# Fitting a nanobody to DNA polymerase subunit beta

How can a binder cover a surface where oily side chains lie among charged ones? Burying hydrocarbon is generally favorable, but stripping water from a charge is costly unless a partner takes its place. This site on DNA polymerase subunit beta from Candidatus Desantisbacteria poses that problem, with leucine, isoleucine, glutamate and lysine displayed on helices beside a strand.

Target sequence: MKDISIIKNENILEIVLEVAKKLENIFKNRLKNVILYGSYARGNYNKESDIDVMALVDISNEELSKYYGIVVDAIFDLEIEHGIIISVIKKNYQDYNKYLNILPFYKNVYNEGINIYGRN

Starting nanobody: EVQLQASGGGLVQAGGSLRLSCAASRSLDNLLLMGWYRQAPGKQRELVASITVFGRLIYPDSVKGRFAISRDNAENTVYLQMNSLKPEDTAVYYCNTRLFRRLRFWGQGTQVTVSS

Binding has not been measured; all structures and outcomes here come from computed predictions. Numbering is sequential along each chain and follows no antibody scheme.

## Candidate 1

Is tyrosine in place of the binder's Phe54, in CDR2, predicted to help binding, hinder it, or neither?

It is a large hindrance. Phe54 nestles among the target's Leu17, Ala20, Lys21 and Tyr117, whereas the variant cannot be placed reliably. The added hydroxyl may be hard to accommodate in this largely nonpolar pocket. The starting design stays.

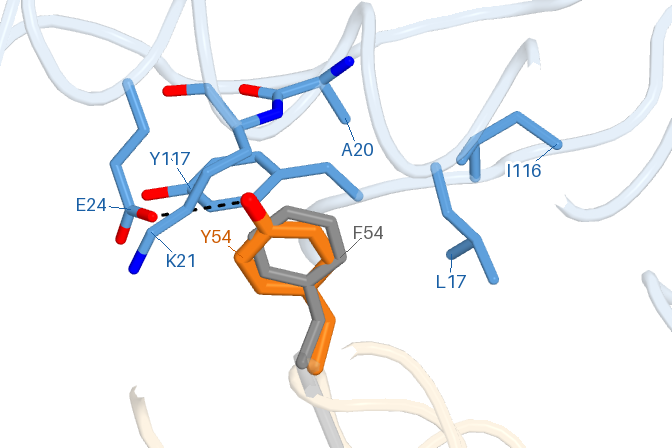
Tyrosine in place of Phe54 near target Leu17, Ala20 and Tyr117, with the old side chain gray, the new one orange and target residues blue. Here and below, any dashes link polar atoms that lie close in one sampled model; the text goes by what most predictions agree on, which may be fewer bonds.

## Candidate 2

Suppose the binder has tryptophan in place of Leu32 in CDR1 and proline in place of Phe100 in CDR3. Is it predicted to be a poorer binder?

Yes, a far poorer one, and both edits are dropped. Leu32 touches target Leu17 and Glu18, while Phe100 lies against target Glu18, Lys21, Lys22 and Leu78. No dependable complex emerges afterward. Either tryptophan's bulk or proline's constrained backbone could be responsible.

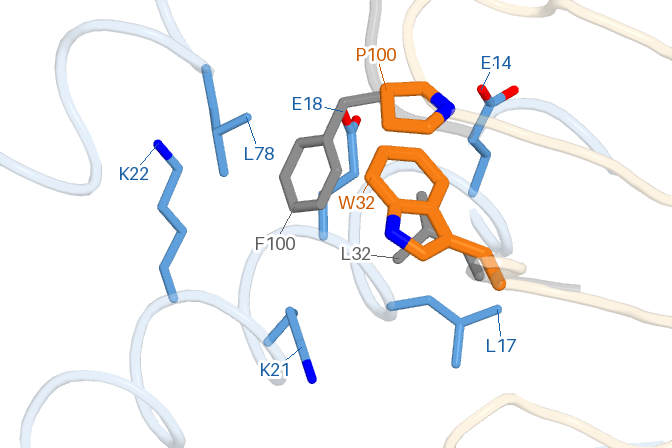
Tryptophan in place of Leu32 and proline in place of Phe100, near target Leu17, Glu18 and Lys21.

## Candidate 3

Is isoleucine in place of the binder's Leu33, in CDR1, bad news for predicted binding?

Yes, very bad news, so leucine stays. Leu33 rests against target Leu17, but its isomer leaves the binding arrangement uncertain. Since both are hydrophobic, branching closer to the backbone is the likely difficulty.

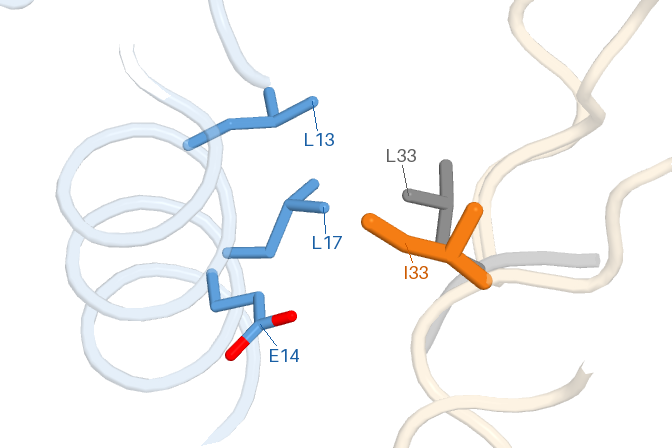
Isoleucine in place of Leu33, near target Leu13, Glu14 and Leu17.

## Candidate 4

With histidine in place of Phe54 and alanine in place of Arg56, both in CDR2, does the binder lose predicted affinity?

Yes, a great deal, and neither edit is kept. Histidine makes the pocket ring smaller and more polar. Alanine removes a side chain that touches target Ile4 and Asn115, at a position that hydrogen-bonds to the backbone of target Asn115 and Gly118. The variant has no trustworthy placement, and the effects cannot be separated.

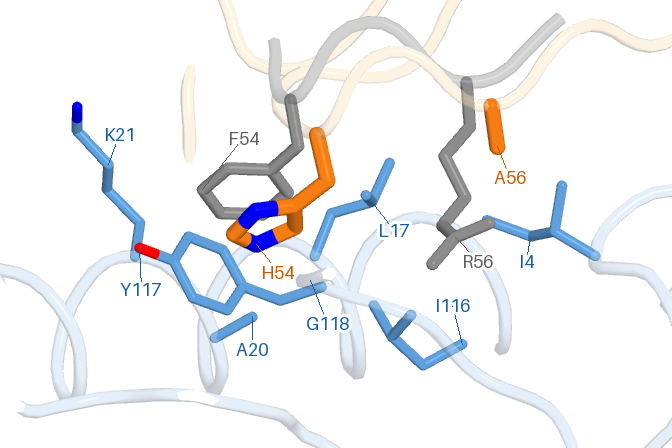
Histidine in place of Phe54 and alanine in place of Arg56, overlaid on the earlier design's pose near target Ile4, Leu17 and Tyr117.

## Candidate 5

Do isoleucine in place of Leu31 in CDR1 and leucine in place of Val53 in CDR2 mature the binder's predicted affinity?

Yes, they do, giving the best design so far. Val53 only grazes target Lys21, while the longer leucine reaches both Leu17 and Lys21. Binder Leu32 gains contact with target Glu14, and the backbone of binder Arg101 bonds to target Glu18, although Phe100 leaves target Lys22 and Leu78. Position 31 has no lasting contact either way, so fuller packing at 53 is a plausible but unproven cause.

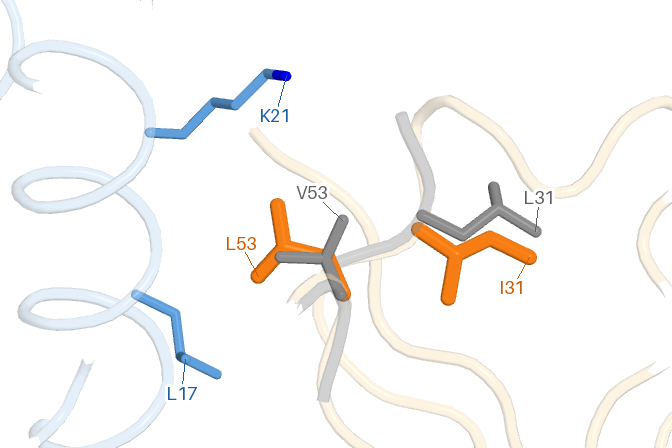
Leucine in place of Val53 and isoleucine in place of Leu31, with target Leu17 and Lys21.

## Candidate 6

Suppose the binder has glutamine in place of Arg56 and, in CDR3, lysine in place of Arg98. Is poorer binding predicted?

No, better binding, and both edits are carried forward. Gln56 still touches target Ile4 and bonds to the strand backbone at Asn115, trading bonds with Gly118 and Asn120 for the Ile116 backbone. Its amide, both donor and acceptor, may suit that strand. Lys98 keeps the salt bridge to target Glu10 but merely touches Glu14. Binder Arg101 and Arg104 lose hydrogen bonds to target Glu18 and Asn11, respectively, so contacts alone do not explain the gain.

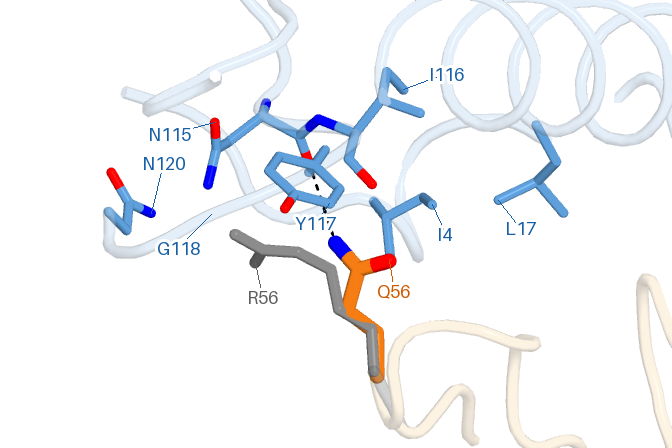
Glutamine in place of Arg56, near target Ile4, Asn115 and Ile116.

## Candidate 7

Is tyrosine in place of the binder's Lys98 bad news for modelled binding?

Yes, it is, and lysine stays. Tyrosine still touches target Glu14 and adds a hydrogen bond to Glu18, but forfeits the Glu10 salt bridge. Despite new contacts elsewhere, binder Leu53 leaves target Leu17, and Phe100 leaves target Glu18 and Lys21. Lost charge and disturbed neighbors may both contribute.

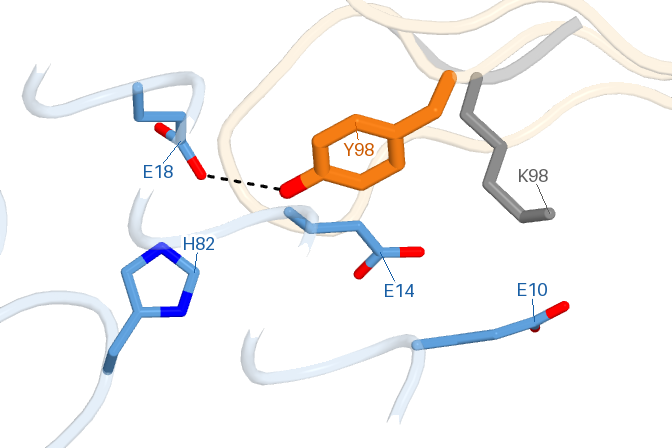
Tyrosine in place of Lys98, near target Glu10, Glu14 and Glu18.

## Candidate 8

With methionine in place of Phe100, does the binder lose computed affinity?

No, it is roughly preserved. Methionine covers target Glu18 and Lys21 as the ring does, and the backbone of binder Arg101 regains its bond to Glu18. An aromatic ring seems optional here, but with no clear gain Phe100 stays.

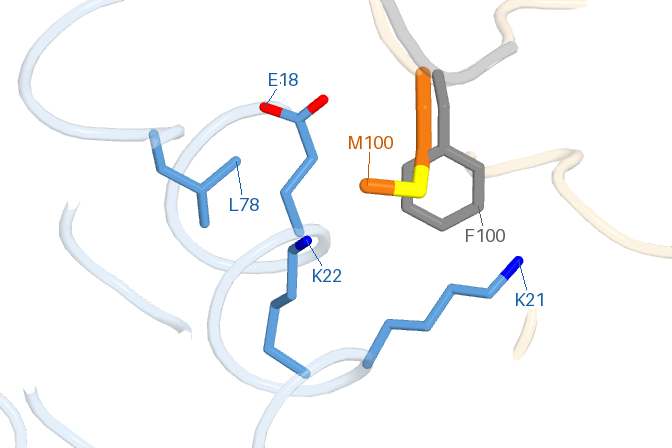
Methionine in place of Phe100, near target Glu18 and Lys21.

## Candidate 9

Are leucine in place of Phe54 and leucine in place of Arg102, in CDR3, expected to mature the binder's affinity?

No, they erode it severely and are discarded. Beforehand, Phe54 fills its pocket and Arg102 touches and hydrogen-bonds to target His82; afterward, no convincing complex forms. Leucine supplies neither a flat ring nor a side-chain hydrogen bond, and either loss could matter.

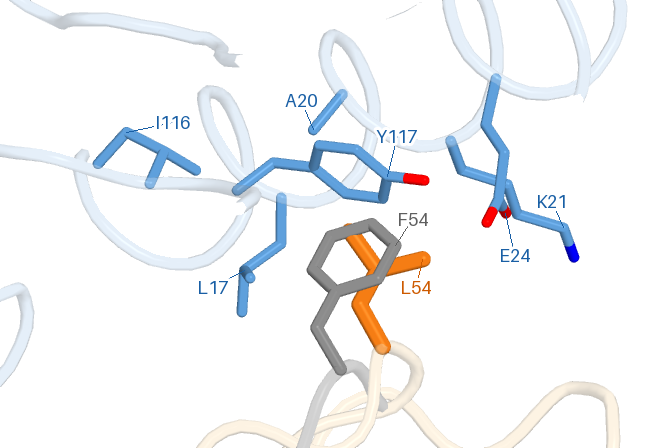
Leucine in place of Phe54, near target Leu17, Ala20 and Tyr117.

## Candidate 10

What is the predicted verdict on isoleucine in place of the binder's Phe54: help, hindrance, or neither?

A large hindrance, so Phe54 stays. Its contacts spanning the target helix and Tyr117 give way to an uncertain placement. This lone edit suggests that hydrophobicity is insufficient and that the pocket prefers a broad, flat side chain.

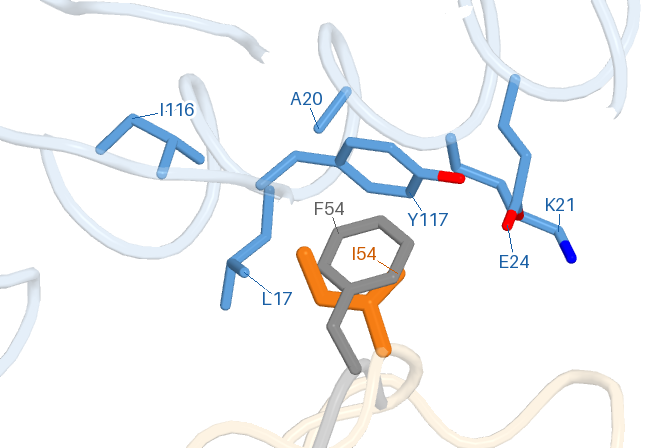
Isoleucine in place of Phe54, near target Leu17, Lys21 and Tyr117.

## Candidate 11

Suppose CDR2 has leucine in place of Thr52 and methionine in place of Phe54. Is the modelled binder poorer?

Yes, far poorer, and neither edit survives. Both original residues lean on target Leu17, and the variant finds no reliable position. Leucine may crowd that surface, or flexible methionine may be an inadequate substitute for the ring.

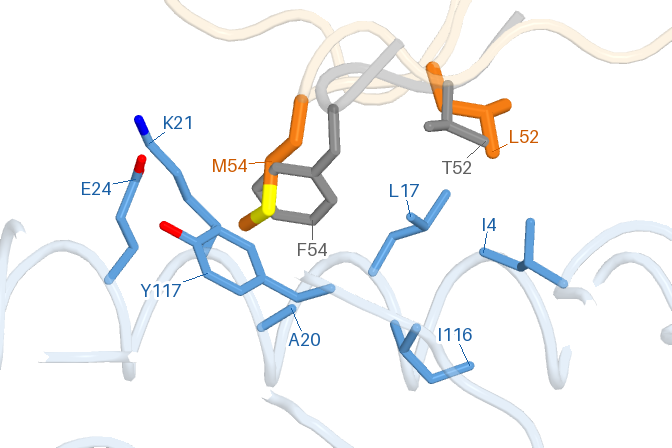
Methionine in place of Phe54 and leucine in place of Thr52, near target Ile4, Leu17 and Tyr117.

## Candidate 12

Is glutamate in place of the binder's Arg104, in CDR3, bad news for predicted binding?

No, it is good news, and this becomes the best design so far. Arg104 forms a salt bridge with target Glu14, whereas glutamate makes no persistent contact. Meanwhile, the binder's framework Tyr37 gains packing against target Glu10. The binder may settle differently, though the contacts do not fully explain the benefit. A modelled salt bridge is not necessarily worth keeping.

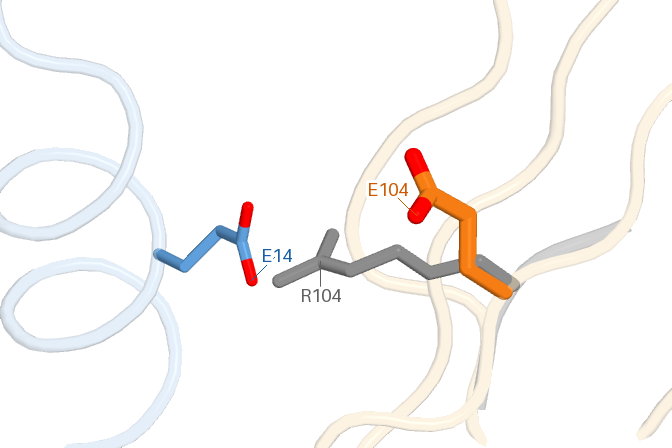
Glutamate in place of Arg104, with target Glu14.

## Candidate 13

With glycine in place of Ile58 in CDR2 and lysine in place of Arg102, does the binder lose predicted affinity?

Yes, it does, so both edits are dropped. Ile58 sits against target Ile4 and Ser5, which glycine only brushes. Arg102 bonds to the backbone of target Glu81 and touches His82, which lysine scarcely reaches. Hydrogen bonds near position 58 rearrange, but apparently cannot offset the thinner packing at one or both sites.

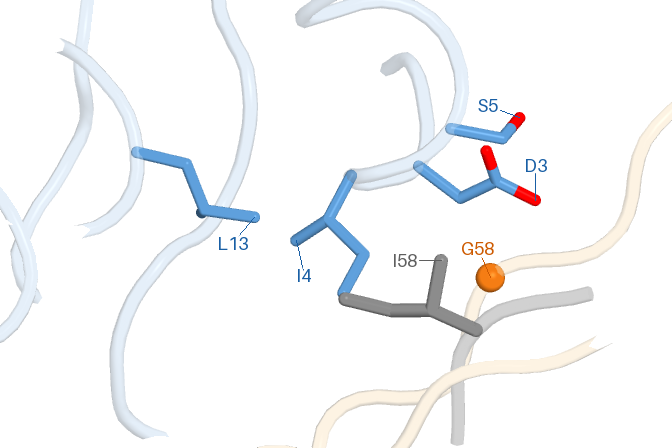
Glycine in place of Ile58, near target Asp3, Ile4 and Ser5.

## Candidate 14

Do tryptophan in place of Thr52 and lysine in place of Phe100 mature the binder's computed affinity?

No, they erode it sharply and are set aside. Position 52 shifts from target Leu17 to Ile4, Ser5 and Leu13. Lys100 forms a salt bridge with target Glu18 but leaves Lys21. Binder Leu33 also loses target Leu13 and Leu17, suggesting that the bulky indole pries apart the central packing, although its effect is not isolated.

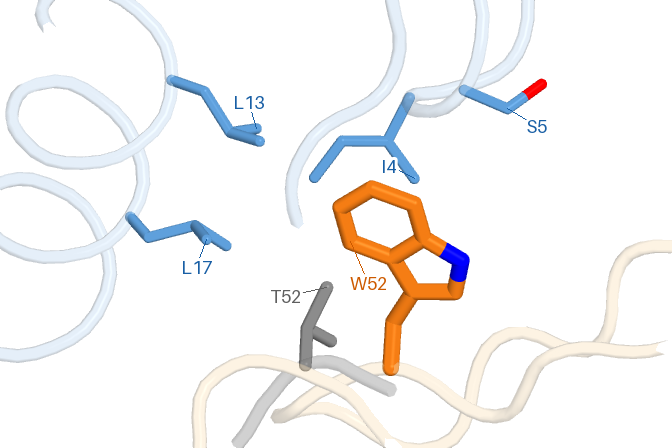
Tryptophan in place of Thr52, near target Ile4, Ser5, Leu13 and Leu17.

## Candidate 15

Are tyrosine in place of Leu33 and leucine in place of Phe54 predicted to help the binder, hinder it, or neither?

They hinder it greatly and are not kept. Leu33 meets target Leu13 and Leu17, and Phe54 also contacts Leu17. The variant cannot be positioned with confidence, perhaps because one or both new shapes misfit this hydrophobic patch.

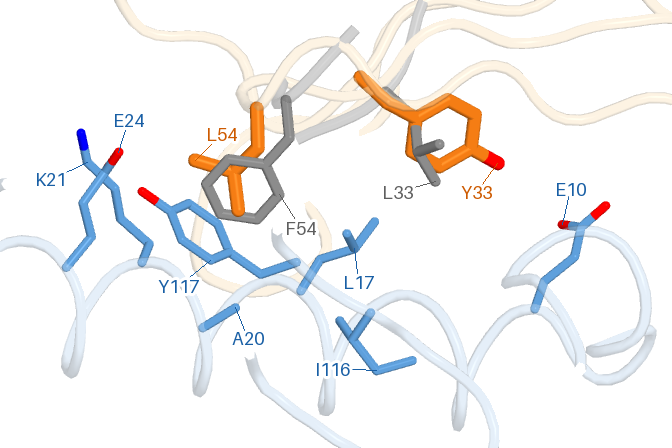
Leucine in place of Phe54 and tyrosine in place of Leu33, near target Glu10, Leu17 and Tyr117.

## Candidate 16

Suppose the binder has glutamate in place of Met34 in CDR1 and serine in place of Phe100. Is it expected to bind more poorly?

No, about as well as before, and the best design so far is unchanged. Position 34 has no stable target contact in either form. Serine only skims target Glu18 and Lys21, while binder Asn30 gains a hydrogen bond to Lys21. The ring's packing seems either modest in value or replaceable.

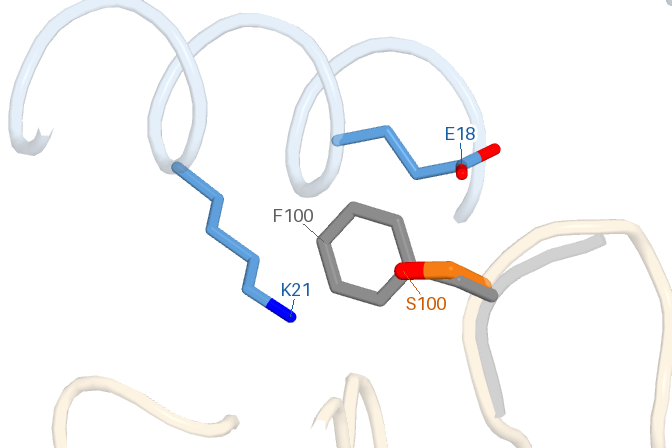
Serine in place of Phe100, near target Glu18 and Lys21.

## Candidate 17

Are isoleucine in place of Leu53 and leucine in place of Ile58 bad news for the binder's predicted affinity?

No, neither good nor bad, and they are not adopted. Position 53 keeps target Lys21 but loses Leu17; position 58 keeps target Ser5 but loses Ile4. These positions appear to tolerate altered branching.

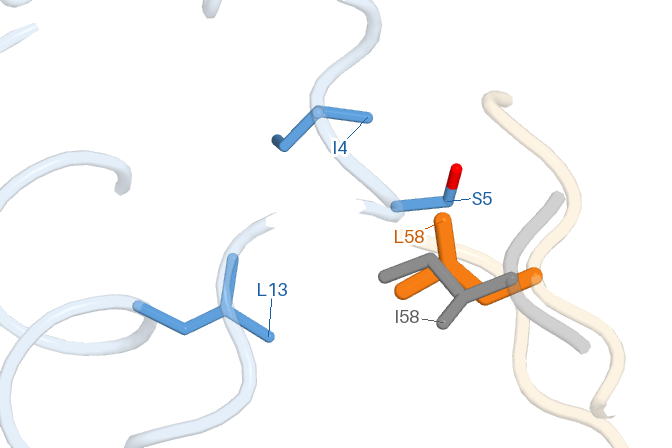
Leucine in place of Ile58, near target Ile4, Ser5 and Leu13.

## Candidate 18

With tyrosine in place of Phe54 and histidine in place of Arg102, does the binder lose modelled affinity?

Yes, it does, and both edits are rejected. In this background Tyr54 occupies the pocket, hydrogen-bonding to target Glu24 and the Lys21 backbone but losing packing against Lys21. His102 touches target Glu81 and His82, exchanging the Glu81 backbone bond for a bond to His82. The new bonds may not repay the cost of shedding water, though neither edit can be singled out.

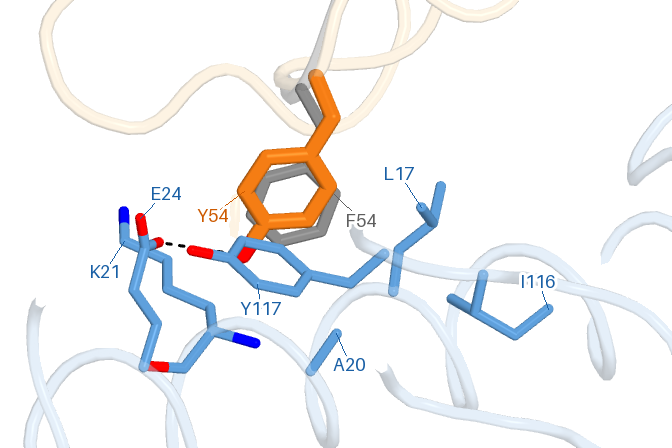
Tyrosine in place of Phe54, near target Lys21, Glu24 and Tyr117.

## Candidate 19

Are tyrosine in place of Phe100 and proline in place of Arg102 predicted to mature the binder's affinity?

No, they erode it and are left out. Tyr100 retains contact with target Glu18 and Lys21, but Pro102 abandons target Glu81 and His82. That loss, or a stiffer loop, is a plausible cause, although tyrosine is not tested alone.

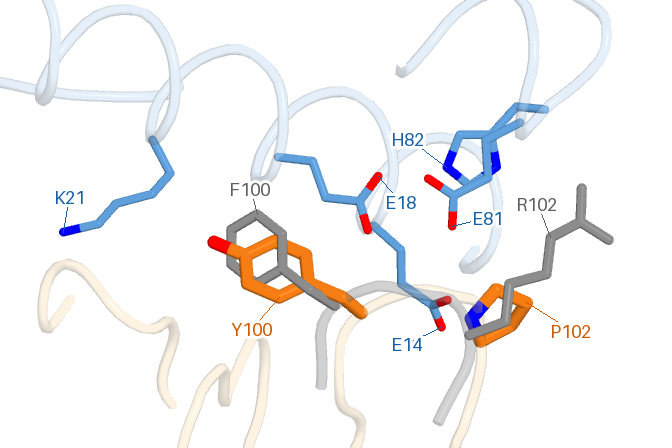
Tyrosine in place of Phe100 and proline in place of Arg102, near target Glu18, Lys21, Glu81 and His82.

## What the predictions favor

The best design overall is candidate 12, predicted to bind far better than the start and with a confidently modelled interface. It carries Ile31, Leu53, Gln56, Lys98 and Glu104.

Final sequence: EVQLQASGGGLVQAGGSLRLSCAASRSLDNILLMGWYRQAPGKQRELVASITLFGQLIYPDSVKGRFAISRDNAENTVYLQMNSLKPEDTAVYYCNTKLFRRLEFWGQGTQVTVSS

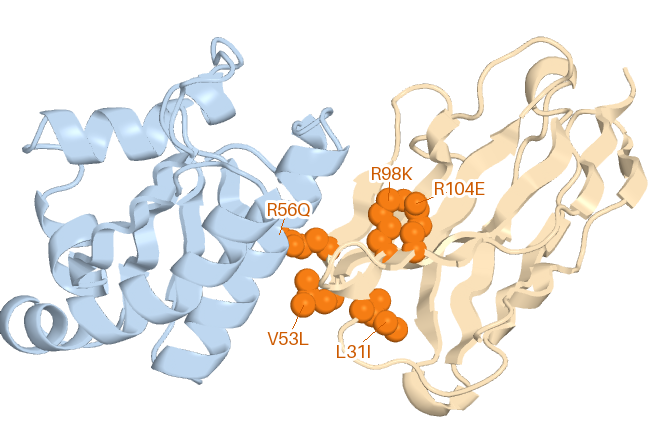
The whole final complex, with the target pale blue, the binder pale orange and side chains that differ from the start as orange spheres.

The predictions favor a closely fitted cluster around target Leu17, built from binder Leu32, Leu33, Thr52, Leu53 and Phe54. Phenylalanine at 54 and leucine at 33 have the strongest support, since even conservative single edits fare badly. Binder positions 53 and 58 suit medium-sized aliphatic side chains. Position 52 probably needs to stay small, though that evidence comes from paired edits.

Around this center, the favored binder has glutamine at 56 beside the target strand, Tyr37 against target Glu10, lysine at 98 near the acidic helix face, and arginine at 102 reaching target Glu81 and His82. Glutamate is preferred to arginine at binder position 104, while position 100 is comparatively permissive.

The predictions argue against reshaping or crowding the central cluster, placing tyrosine at 98 and, less certainly, stripping the side chain from 58 or putting proline in CDR3. An added hydrogen bond or salt bridge appears to be a poor trade when central packing is lost.